The target is 2-amino-4-hydroxy-6-hydroxymethyldihydropteridine pyrophosphokinase from Jannaschia: MTLCLIALGANSGVSFAANARGLAKAARQLPGRIGAISRIYRTPAWPPGAGPDFANAVALLHCTMAPNILLDRLHGIEARHGRVRERRWVARTLDLDLLDWHGTVRPDVPTVRHWMTLPPAVQASIAPDQLILPHPRLQDRAFVLIPLCDVAPDWRHPLTGRTARAMLMALSGAERGQITAIGPVHGVVNIKRR

The starting design is an 81-residue helical minibinder: MKEKLLELLKNFFLSEEIREDIADLFLELYEETKGLSRQERLHIFGIQMFLYAKEKIGKYFGMSQYEAQKIAFQIYEVLEQ

Co-folded model of the target and the binder:
Amino acid sequence: MTLCLIALGANSGVSFAANARGLAKAARQLPGRIGAISRIYRTPAWPPGAGPDFANAVALLHCTMAPNILLDRLHGIEARHGRVRERRWVARTLDLDLLDWHGTVRPDVPTVRHWMTLPPAVQASIAPDQLILPHPRLQDRAFVLIPLCDVAPDWRHPLTGRTARAMLMALSGAERGQITAIGPVHGVVNIKRR
Amino acid sequence: MKEKLLELLKNFFLSEEIREDIADLFLELYEETKGLSRQERLHIFGIQMFLYAKEKIGKYFGMSQYEAQKIAFQIYEVLEQ
């Protein structure tokens, strides 16, 4: 079965609980079949107290859909989530990232390495005009790597060969220490349970 | 106020057009959210930064919600000066 890794994040609800419910609803809409899903993690808002904390999780999908089509489906889920507006400036947001598609390096190794090594000041302000796989920021994001280790701690980055566990441990203790496990994603069938 | 915000935005690799767009958006947002608490305003700023980046900067990958919140905080702090 061909595996895909999806990161889920939500922070725009009225509370952490609303963020977690929105994340769970989005997970149930993922295409293909969910092979495993992490616990929901609570990631602190910045600065502390500036809004509800983020809910984060990672899902393993069994999906044969082409990666561009899969990404379009993820964007469709995000768009439907954001249709709830109570005020001009208040809309729900959902961040669904395609982390890995079948262990593929796309478009090629030099391009992915380029995006992975961009300085932080540049990374916030430019984006590629094509799909980059695996996601070139995943190795730097504790809110991705921690839930990824719930479902695939031994997953190897197809370019670097490093495991999810190794990438997580390379981050600082401060980055790792802020994120706490809360509980399972409700209403999602976890195949690992059998 | 706009000049200070444009100066902050030069710290990012953004085109002049995008810097102007962001400045205009957040100046409007700052005015329209007067009367809300600091926490509420910062939350709204983070949402709007993320939405702008997703629509205008990149669809394939880009700014996370967390990164957007950090940039939005810097914008908010400049506008409070």
């Amino acid at each position: 079965m061909t595996l895909c890794l999806i990161a889920l994040g939500a922070n725009s609800g009225v509370s952490f609980a609303a963020n977690a419910r929105g994340l769970a609803k989005a997970a149930r809409q993922l295409p293909g079949r969910i092979g495993a899903i992490s616990r929901i993690y609570r990631t602190p808002a910045w600065p502390p107290g500036a809004g509800p904390d983020f809910a984060n999780a990672v899902a393993l999908l069994h999906c044969t859909m082409a990666p561009n089509i899969l990404l379009d489906r993820l964007h469709g889920i995000e768009a439907r989530h954001g249709r709830v507006r109570e005020r001009r400036w208040v809309a729900r947001t959902l961040d669904l990232d395609l982390l890995d598609w079948h262990g593929t390096v796309r478009p090629d190794v030099p391009t992915v390495r380029h995006w992975m090594t961009l300085p932080p000041a540049v990374q916030a302000s430019i984006a590629p005009d094509q799909l980059i796989l695996p996601h070139p920021r995943l190795q730097d994001r504790a809110f991705v790597l921690i839930p990824l280790c719930d479902v695939a701690p031994d997953w190897r980055h197809p370019l670097t060969g490093r495991t999810a566990r190794a990438m997580l441990m390379a981050l600082s203790g401060a980055e790792r220490g802020q994120i706490t496990a809360i509980g399972p994603v409700h209403g999602v069938v976890n195949i690992k349970r059998r | 106020m706009k000049e200070k915000l444009l100066e902050l935005l030069k710290n990012f690799f953004l085109s002049e057009e995008i810097r102007e767009d962001i400045a205009d958006l957040f100046l409007e947002l700052y005015e329209e959210t007067k009367g809300l608490s600091r926490q509420e305003r910062l939350h709204i700023f983070g949402i709007q930064m993320f939405l702008y980046a997703k629509e205008k900067i990149g669809k394939y990958f880009g700014m996370s919600q967390y990164e957007a919140q950090k940039i939005a905080f810097q914008i908010y702090e400049v506008l409070e000066q």

The site is made largely of target loops. One carries Trp46 and Pro47, another Arg88 and Trp89, and a long stretch runs from Ile126 to Arg141. Strand residues Asn11, Phe54, Thr93 and Asp95 also contribute, along with helical residues such as Glu78. The binder meets them mainly with its second, third and fourth helices and the loop joining the last two. All structures and outcomes here are computed, and none has been tested experimentally.

## Variant 1: Q48R

Binder Gln48, in helix 3, lies against target Trp89 and hydrogen bonds to its backbone. Q48R is predicted to give a worse binder. The arginine only grazes Trp89, and although binder Glu40 gains a salt bridge to target Arg87, that apparently does not repay the lost fit. The starting design remains the parent sequence.

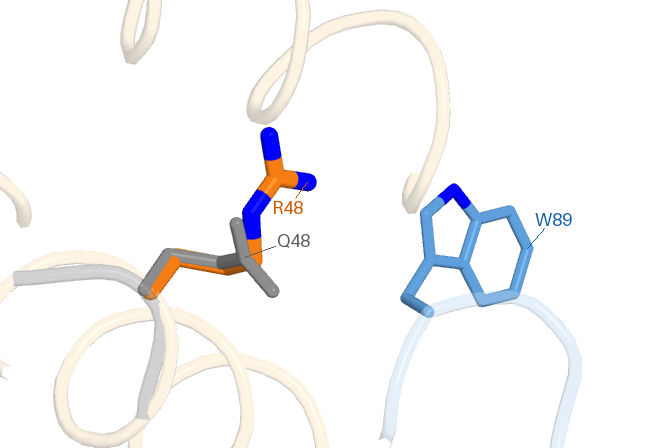
Q48R beside target Trp89, with the old side chain gray, the new one orange and target residues blue. Each close-up shows one of several predicted models, with close polar atoms joined by dashes; only those that persist from model to model count as bonds in the text.

## Variant 2: E28V+Q48V+Y66Q

Binder Glu28 pairs with target Arg88 and, like Gln48, touches Trp89, while binder Tyr66 rests on target Trp46 and Phe54. Predicted binding falls sharply. The complex has no reliable arrangement from which to read new contacts. Weakening both tryptophan patches at once may be too much, but no single change can be blamed.

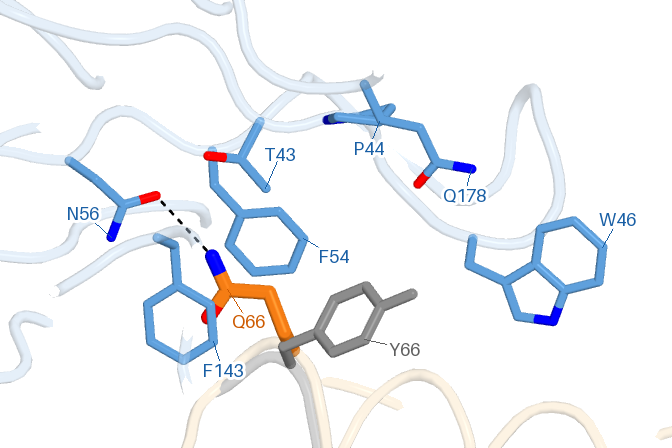
Y66Q among target residues including Trp46, Phe54 and Phe143.

## Variant 3: K54E

Binder Lys54, in helix 3, forms salt bridges with target Glu78 and Asp95. With K54E, the binder is predicted to bind less tightly. The bridges disappear and the new carboxylate sits near Glu78, so attraction has probably become repulsion.

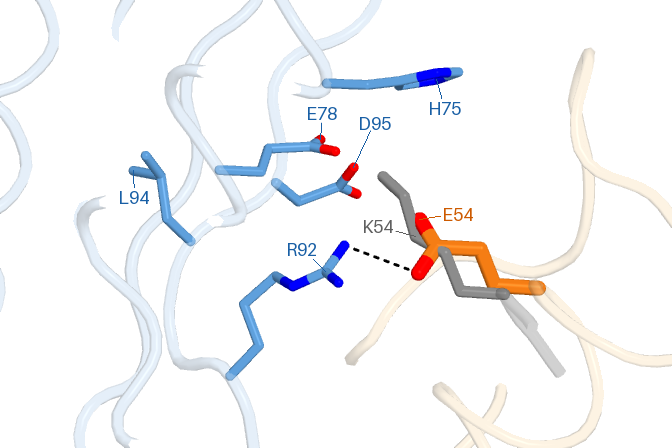
K54E near target Glu78 and Asp95.

## Variant 4: L14P+T33I+I47A

Binder Leu14, in a loop, touches target Ser125; Thr33, in helix 2, brushes target Trp89; and Ile47, in helix 3, sits against target Ser12. Modelled binding improves, and this becomes the parent sequence.

Pro14 and Ile33 make only light contacts. Ala47 now meets target Ala91, and binder His43 gains contact with target Asn11 and Gly13. The smaller alanine may let helix 3 settle closer, and proline may stiffen its loop, but the three contributions cannot be separated.

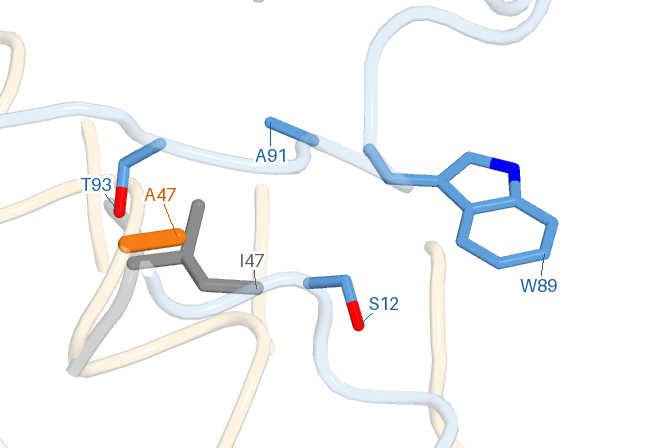
I47A with target Ser12, Trp89, Ala91 and Thr93.

## Variant 5: H43Q+Y60S+Q69N

Binder His43 nestles against target Asn11 to Gly13, with hydrogen bonds to the backbone of Ser12 and Ala91. Binder Tyr60 covers target Leu71 and Pro128 to Leu131, and Gln69 meets target Ala45, Trp46 and Phe54. In the prediction, this variant performs far worse than the parent sequence.

Gln43 makes a hydrogen bond to the target Gly13 backbone, but Ser60 and Asn69 hardly reach their neighbours. Lost packing in several places is the likely cause.

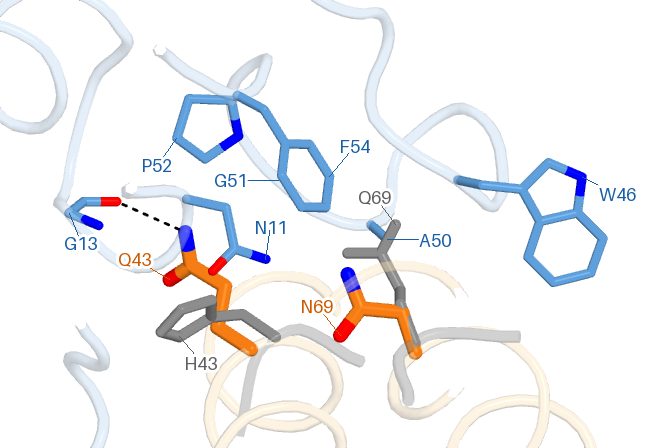
H43Q and Q69N with target residues including Asn11, Gly13, Trp46 and Phe54.

## Variant 6: F73Y

Binder Phe73, in helix 4, leans on target Trp46 and Pro47. F73Y seems to leave predicted complex formation unaffected, and the parent sequence stays. Tyrosine keeps the Pro47 contact, though not that with Trp46, which suggests that either ring will serve.

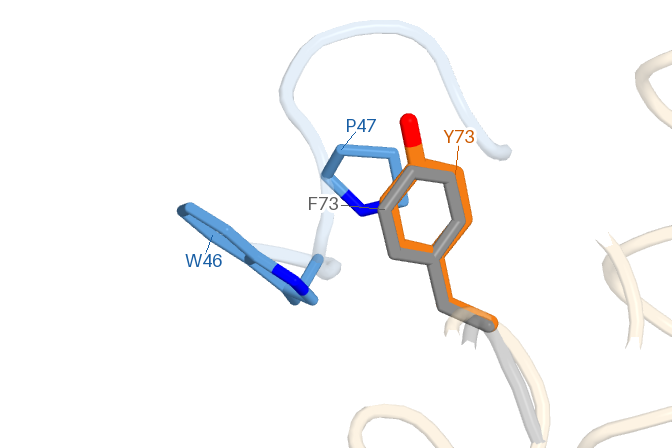
F73Y beside target Trp46 and Pro47.

## Variant 7: F13M+E32D+Q65Y

Binder Phe13 touches target Ser125, and Glu32 skims target Trp89. Binder Gln65, in helix 4, contacts target Phe54 and Asp95 and hydrogen bonds to Thr93. The changes together give a weaker predicted binder.

Asp32 gains a salt bridge to target Arg88 and a hydrogen bond to Trp89, but Met13 loosens from Ser125, and Tyr65 packs against Phe54 and Thr93 without hydrogen bonding. Losing the amide's bonds could explain the decline, though that change is not tested alone.

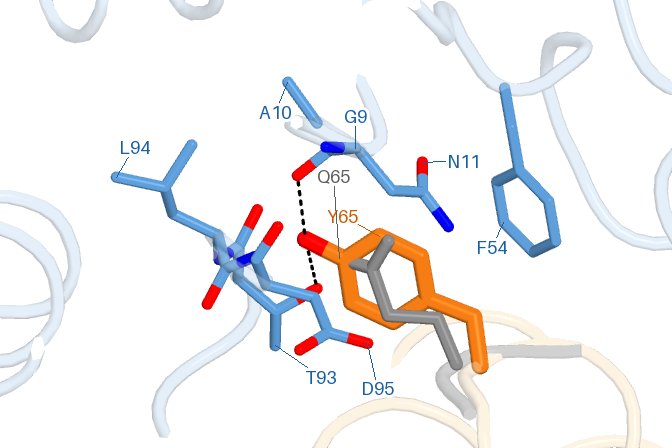
Q65Y with target residues including Phe54, Thr93 and Asp95.

## Variant 8: L42F

Binder Leu42, in helix 3, rests on target Ala50. With L42F, computed binding moves neither up nor down appreciably, and leucine is retained. The ring additionally reaches target Trp46 and Pro47; the contacts do not explain why this earns nothing.

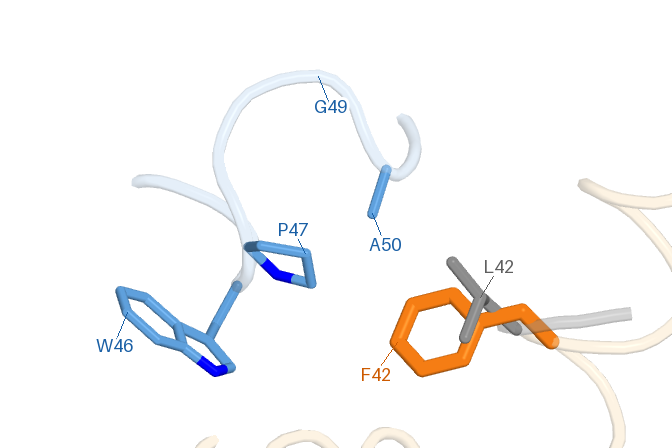
L42F beside target Trp46, Pro47, Gly49 and Ala50.

## Variant 9: P14G

Binder Pro14 only lightly touches target Ser125 and Ile126. With P14G, the modelled binder appears to bind far less tightly. Glycine still brushes Ser125, but binder Phe13, Leu51 and Ile57 lose their packing on target Ser125, Thr93 and Ile126, respectively. Glycine allows much more backbone freedom than proline or the original leucine, so the loop may no longer hold its surroundings in place.

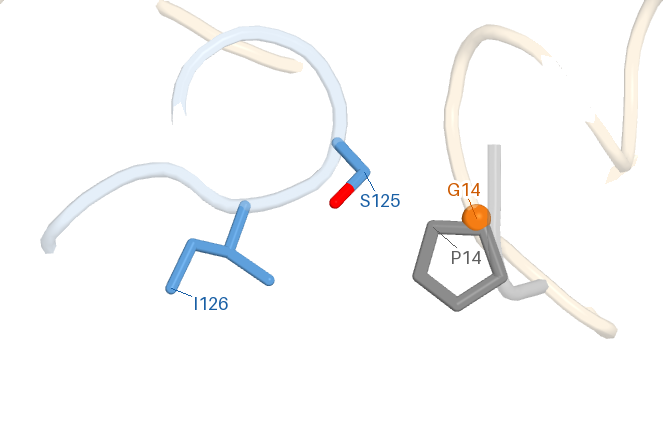
P14G near target Ser125 and Ile126.

## Variant 10: Q48R+K54G+Y60H

In the parent sequence, binder Gln48 just reaches target Trp89, Lys54 bridges target Glu78 and Asp95, and Tyr60 spans target Leu71 and Pro128 to Leu131. Predicted binding worsens. Arg48 and Gly54 make no lasting contact, and His60 keeps only Leu71. Both the missing charge pairing and the smaller ring probably cost something, although their shares are unknown.

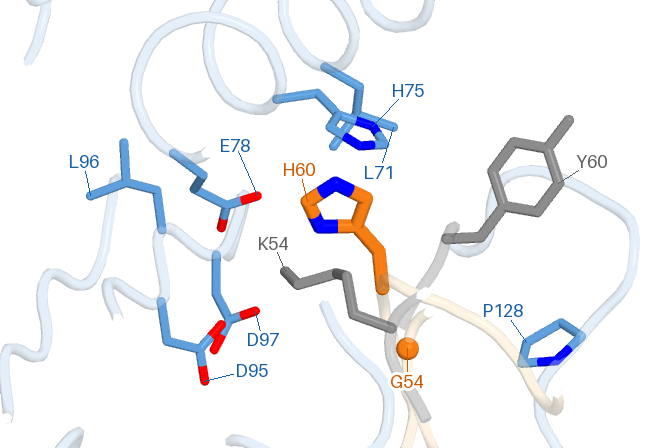
Y60H and K54G with target residues including Leu71, Glu78, Asp95 and Pro128.

## Variant 11: L36A

Binder Leu36, in the loop after helix 2, has no persistent contact with the target. The L36A form is predicted to perform on a par with the parent sequence, which is kept. Alanine makes no lasting contact either, so the position seems peripheral.

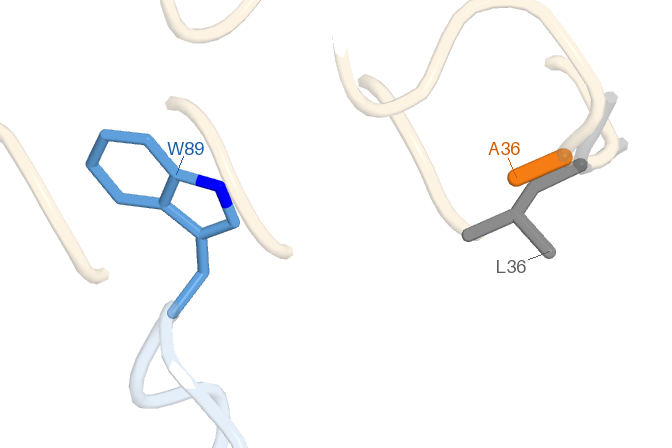
L36A with target Trp89.

## Variant 12: Y66W

Binder Tyr66, in helix 4, now packs only against target Trp46. Relative to the parent sequence, Y66W is predicted to favor complex formation, and it is carried forward.

The indole keeps Trp46, adds target Phe54 and Phe143, and hydrogen bonds to the backbone of Pro44. It probably fills this aromatic pocket better while placing its NH near an acceptor. Elsewhere, binder Arg38 and His43 gain hydrogen bonds to the target Gly49 backbone and Asn11, respectively, while Gln69 loses its bond to Trp46.

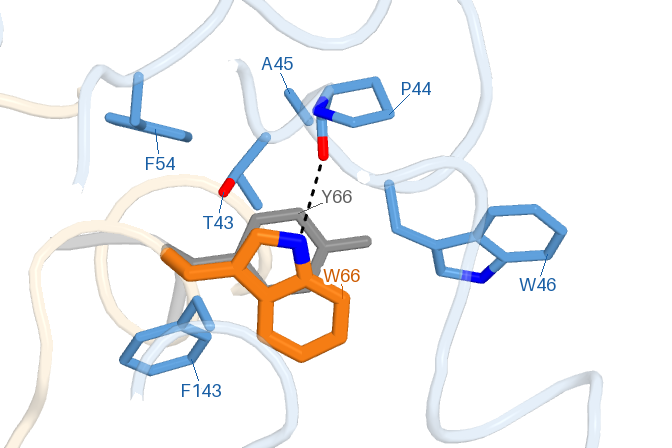
Y66W among target residues including Pro44, Trp46, Phe54 and Phe143.

## Variant 13: F12D+I44M+Q48M

Binder Phe12 hydrogen bonds through its backbone to target Ser125, and Ile44 and Gln48 both lie against target Trp89. The prediction is a much worse binder.

Asp12 keeps the backbone bond and Met48 stays on Trp89, while Met44 shifts to target Ala91. The recently gained bonds from binder Arg38 and His43 vanish. Helix 3 may have shifted, or replacing Phe12 with a charge may unsettle the binder's own fold.

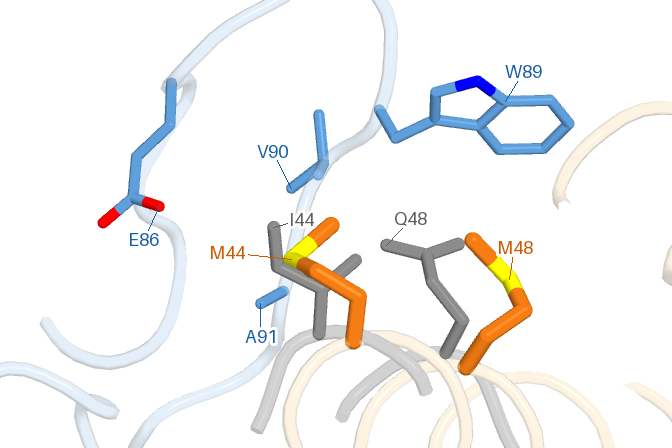
I44M and Q48M with target Glu86, Trp89, Val90 and Ala91.

## Variant 14: F12V+L42M+F61M

Binder Phe12 makes its backbone bond to target Ser125, and Leu42 touches target Ala50. Binder Phe61 sits in a pocket formed by target Trp115, Pro128, Ile132 and His135 to Arg137. Computed binding goes down.

Val12 loses the bond, Met42 adds target Pro47, and Met61 gives up Trp115, Ile132 and Arg137. Since position 42 has already tolerated a different side chain, the underfilled pocket is a plausible cause, though Val12 may contribute.

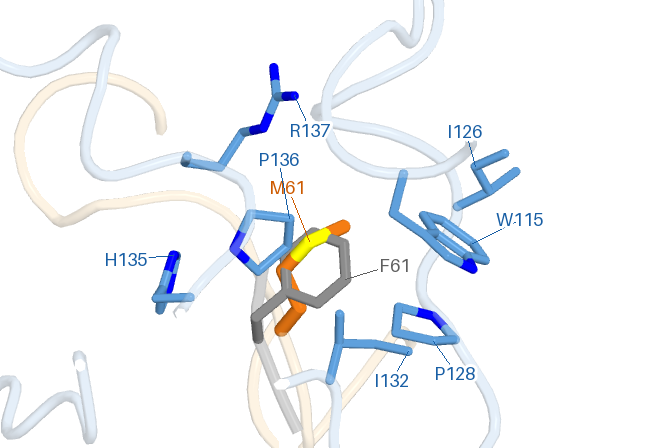
F61M among target residues including Trp115, Pro128, Ile132 and His135.

## Variant 15: F50H

Binder Phe50, in helix 3, covers target Thr93 and Asp95. With F50H, the binder is expected to bind much less tightly. Histidine keeps Asp95 but loses Thr93, and binder Trp66 slips off target Trp46. Despite the polar neighbours, this spot seems to need a large nonpolar ring, perhaps to seat the helices against the target's strand.

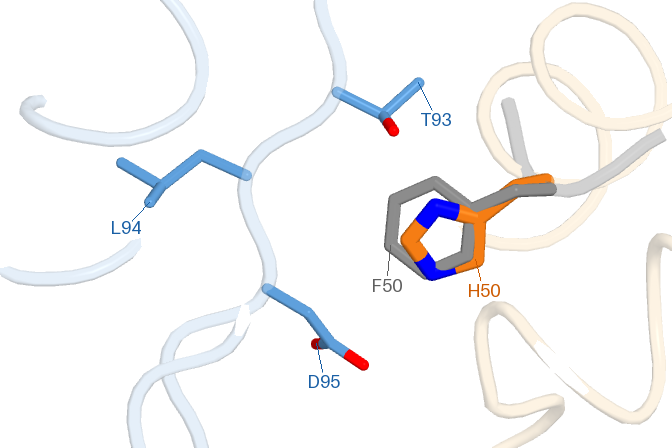
F50H beside target Thr93, Leu94 and Asp95.

## Variant 16: F50S+Y60T+G62W

Binder Phe50 lies on target Thr93 and Asp95, Tyr60 covers target Leu71 and Pro128 to Leu131, and the Gly62 backbone hydrogen bonds to target Arg141. Modelled binding worsens greatly.

Ser50 scarcely reaches Asp95, and Thr60 trades broad packing for a hydrogen bond to the target Pro128 backbone. Trp62 keeps the Arg141 bond but occupies the pocket of binder Phe61, which moves toward target Ala124, Ile126 and Ala127. Filling the pocket with a different ring apparently cannot offset that displacement and the two lost aromatics.

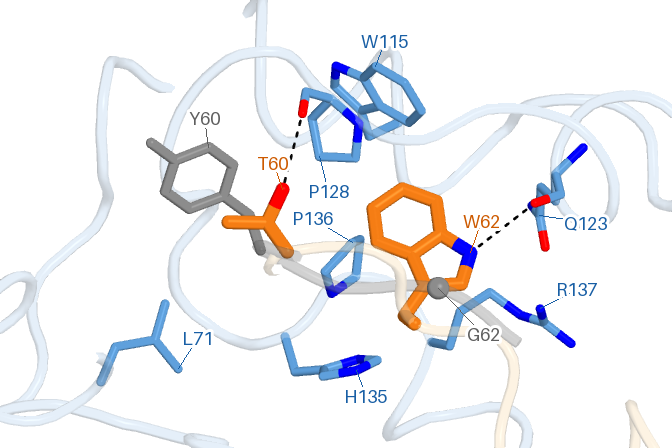
Y60T and G62W with target residues including Leu71, Trp115, Pro128 and His135.

## Variant 17: E28K

Binder Glu28, in helix 2, forms a salt bridge with target Arg88 and touches Trp89. The E28K form is predicted to perform about as well as the parent sequence, and is not adopted. Lysine keeps the Trp89 contact while placing a like charge near Arg88. Unlike the reversal at position 54, this one is tolerated, perhaps because the flexible side chains can avoid each other and binder Glu32 is available to pair with Arg88.

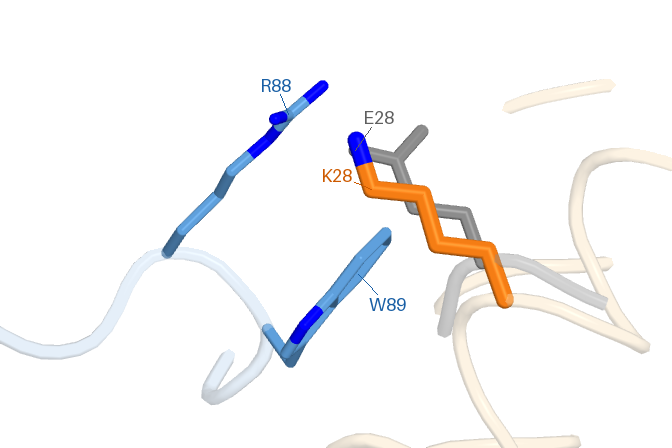
E28K beside target Arg88 and Trp89.

## What the target wants

The best design is variant 12, which carries L14P+T33I+I47A+Y66W. It is predicted to bind far better than the starting design, with a confidently modelled interface.

Its sequence is: MKEKLLELLKNFFPSEEIREDIADLFLELYEEIKGLSRQERLHIFGAQMFLYAKEKIGKYFGMSQWEAQKIAFQIYEVLEQ

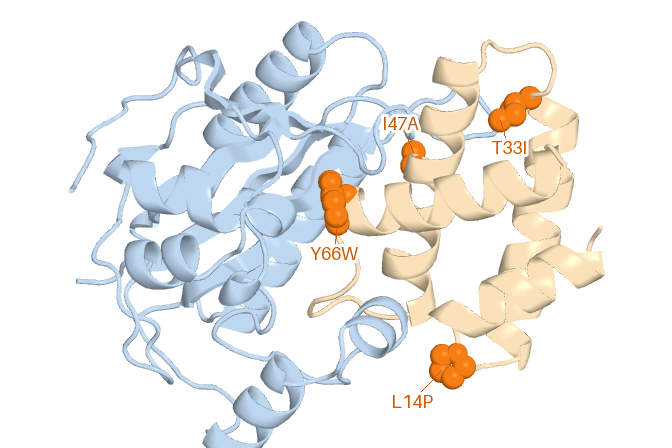
The final complex, with the target pale blue, the binder pale orange and side chains that differ from the start as orange spheres.

The predictions favor large aromatic side chains at the heart of the interface. Single changes support tryptophan at binder position 66, among target Trp46, Phe54 and Phe143, and phenylalanine at 50, over target Thr93 and Asp95. They also support lysine at 54, facing target Glu78 and Asp95, and glutamine over arginine at 48, beside target Trp89.

Evidence from combined changes is less direct. It favors keeping binder Tyr60 and Phe61 against the target's long loop, Gly62 beside them, and the hydrogen bonding of His43 and Gln65. Pro14, Ile33 and Ala47 are favored as a group. Binder positions 28, 36, 42 and 73 tolerate the substitutions tried, without predicted gain.

The changes to avoid, by these predictions, are glycine at 14, an acid at 54, and smaller or more polar replacements for the central aromatic residues.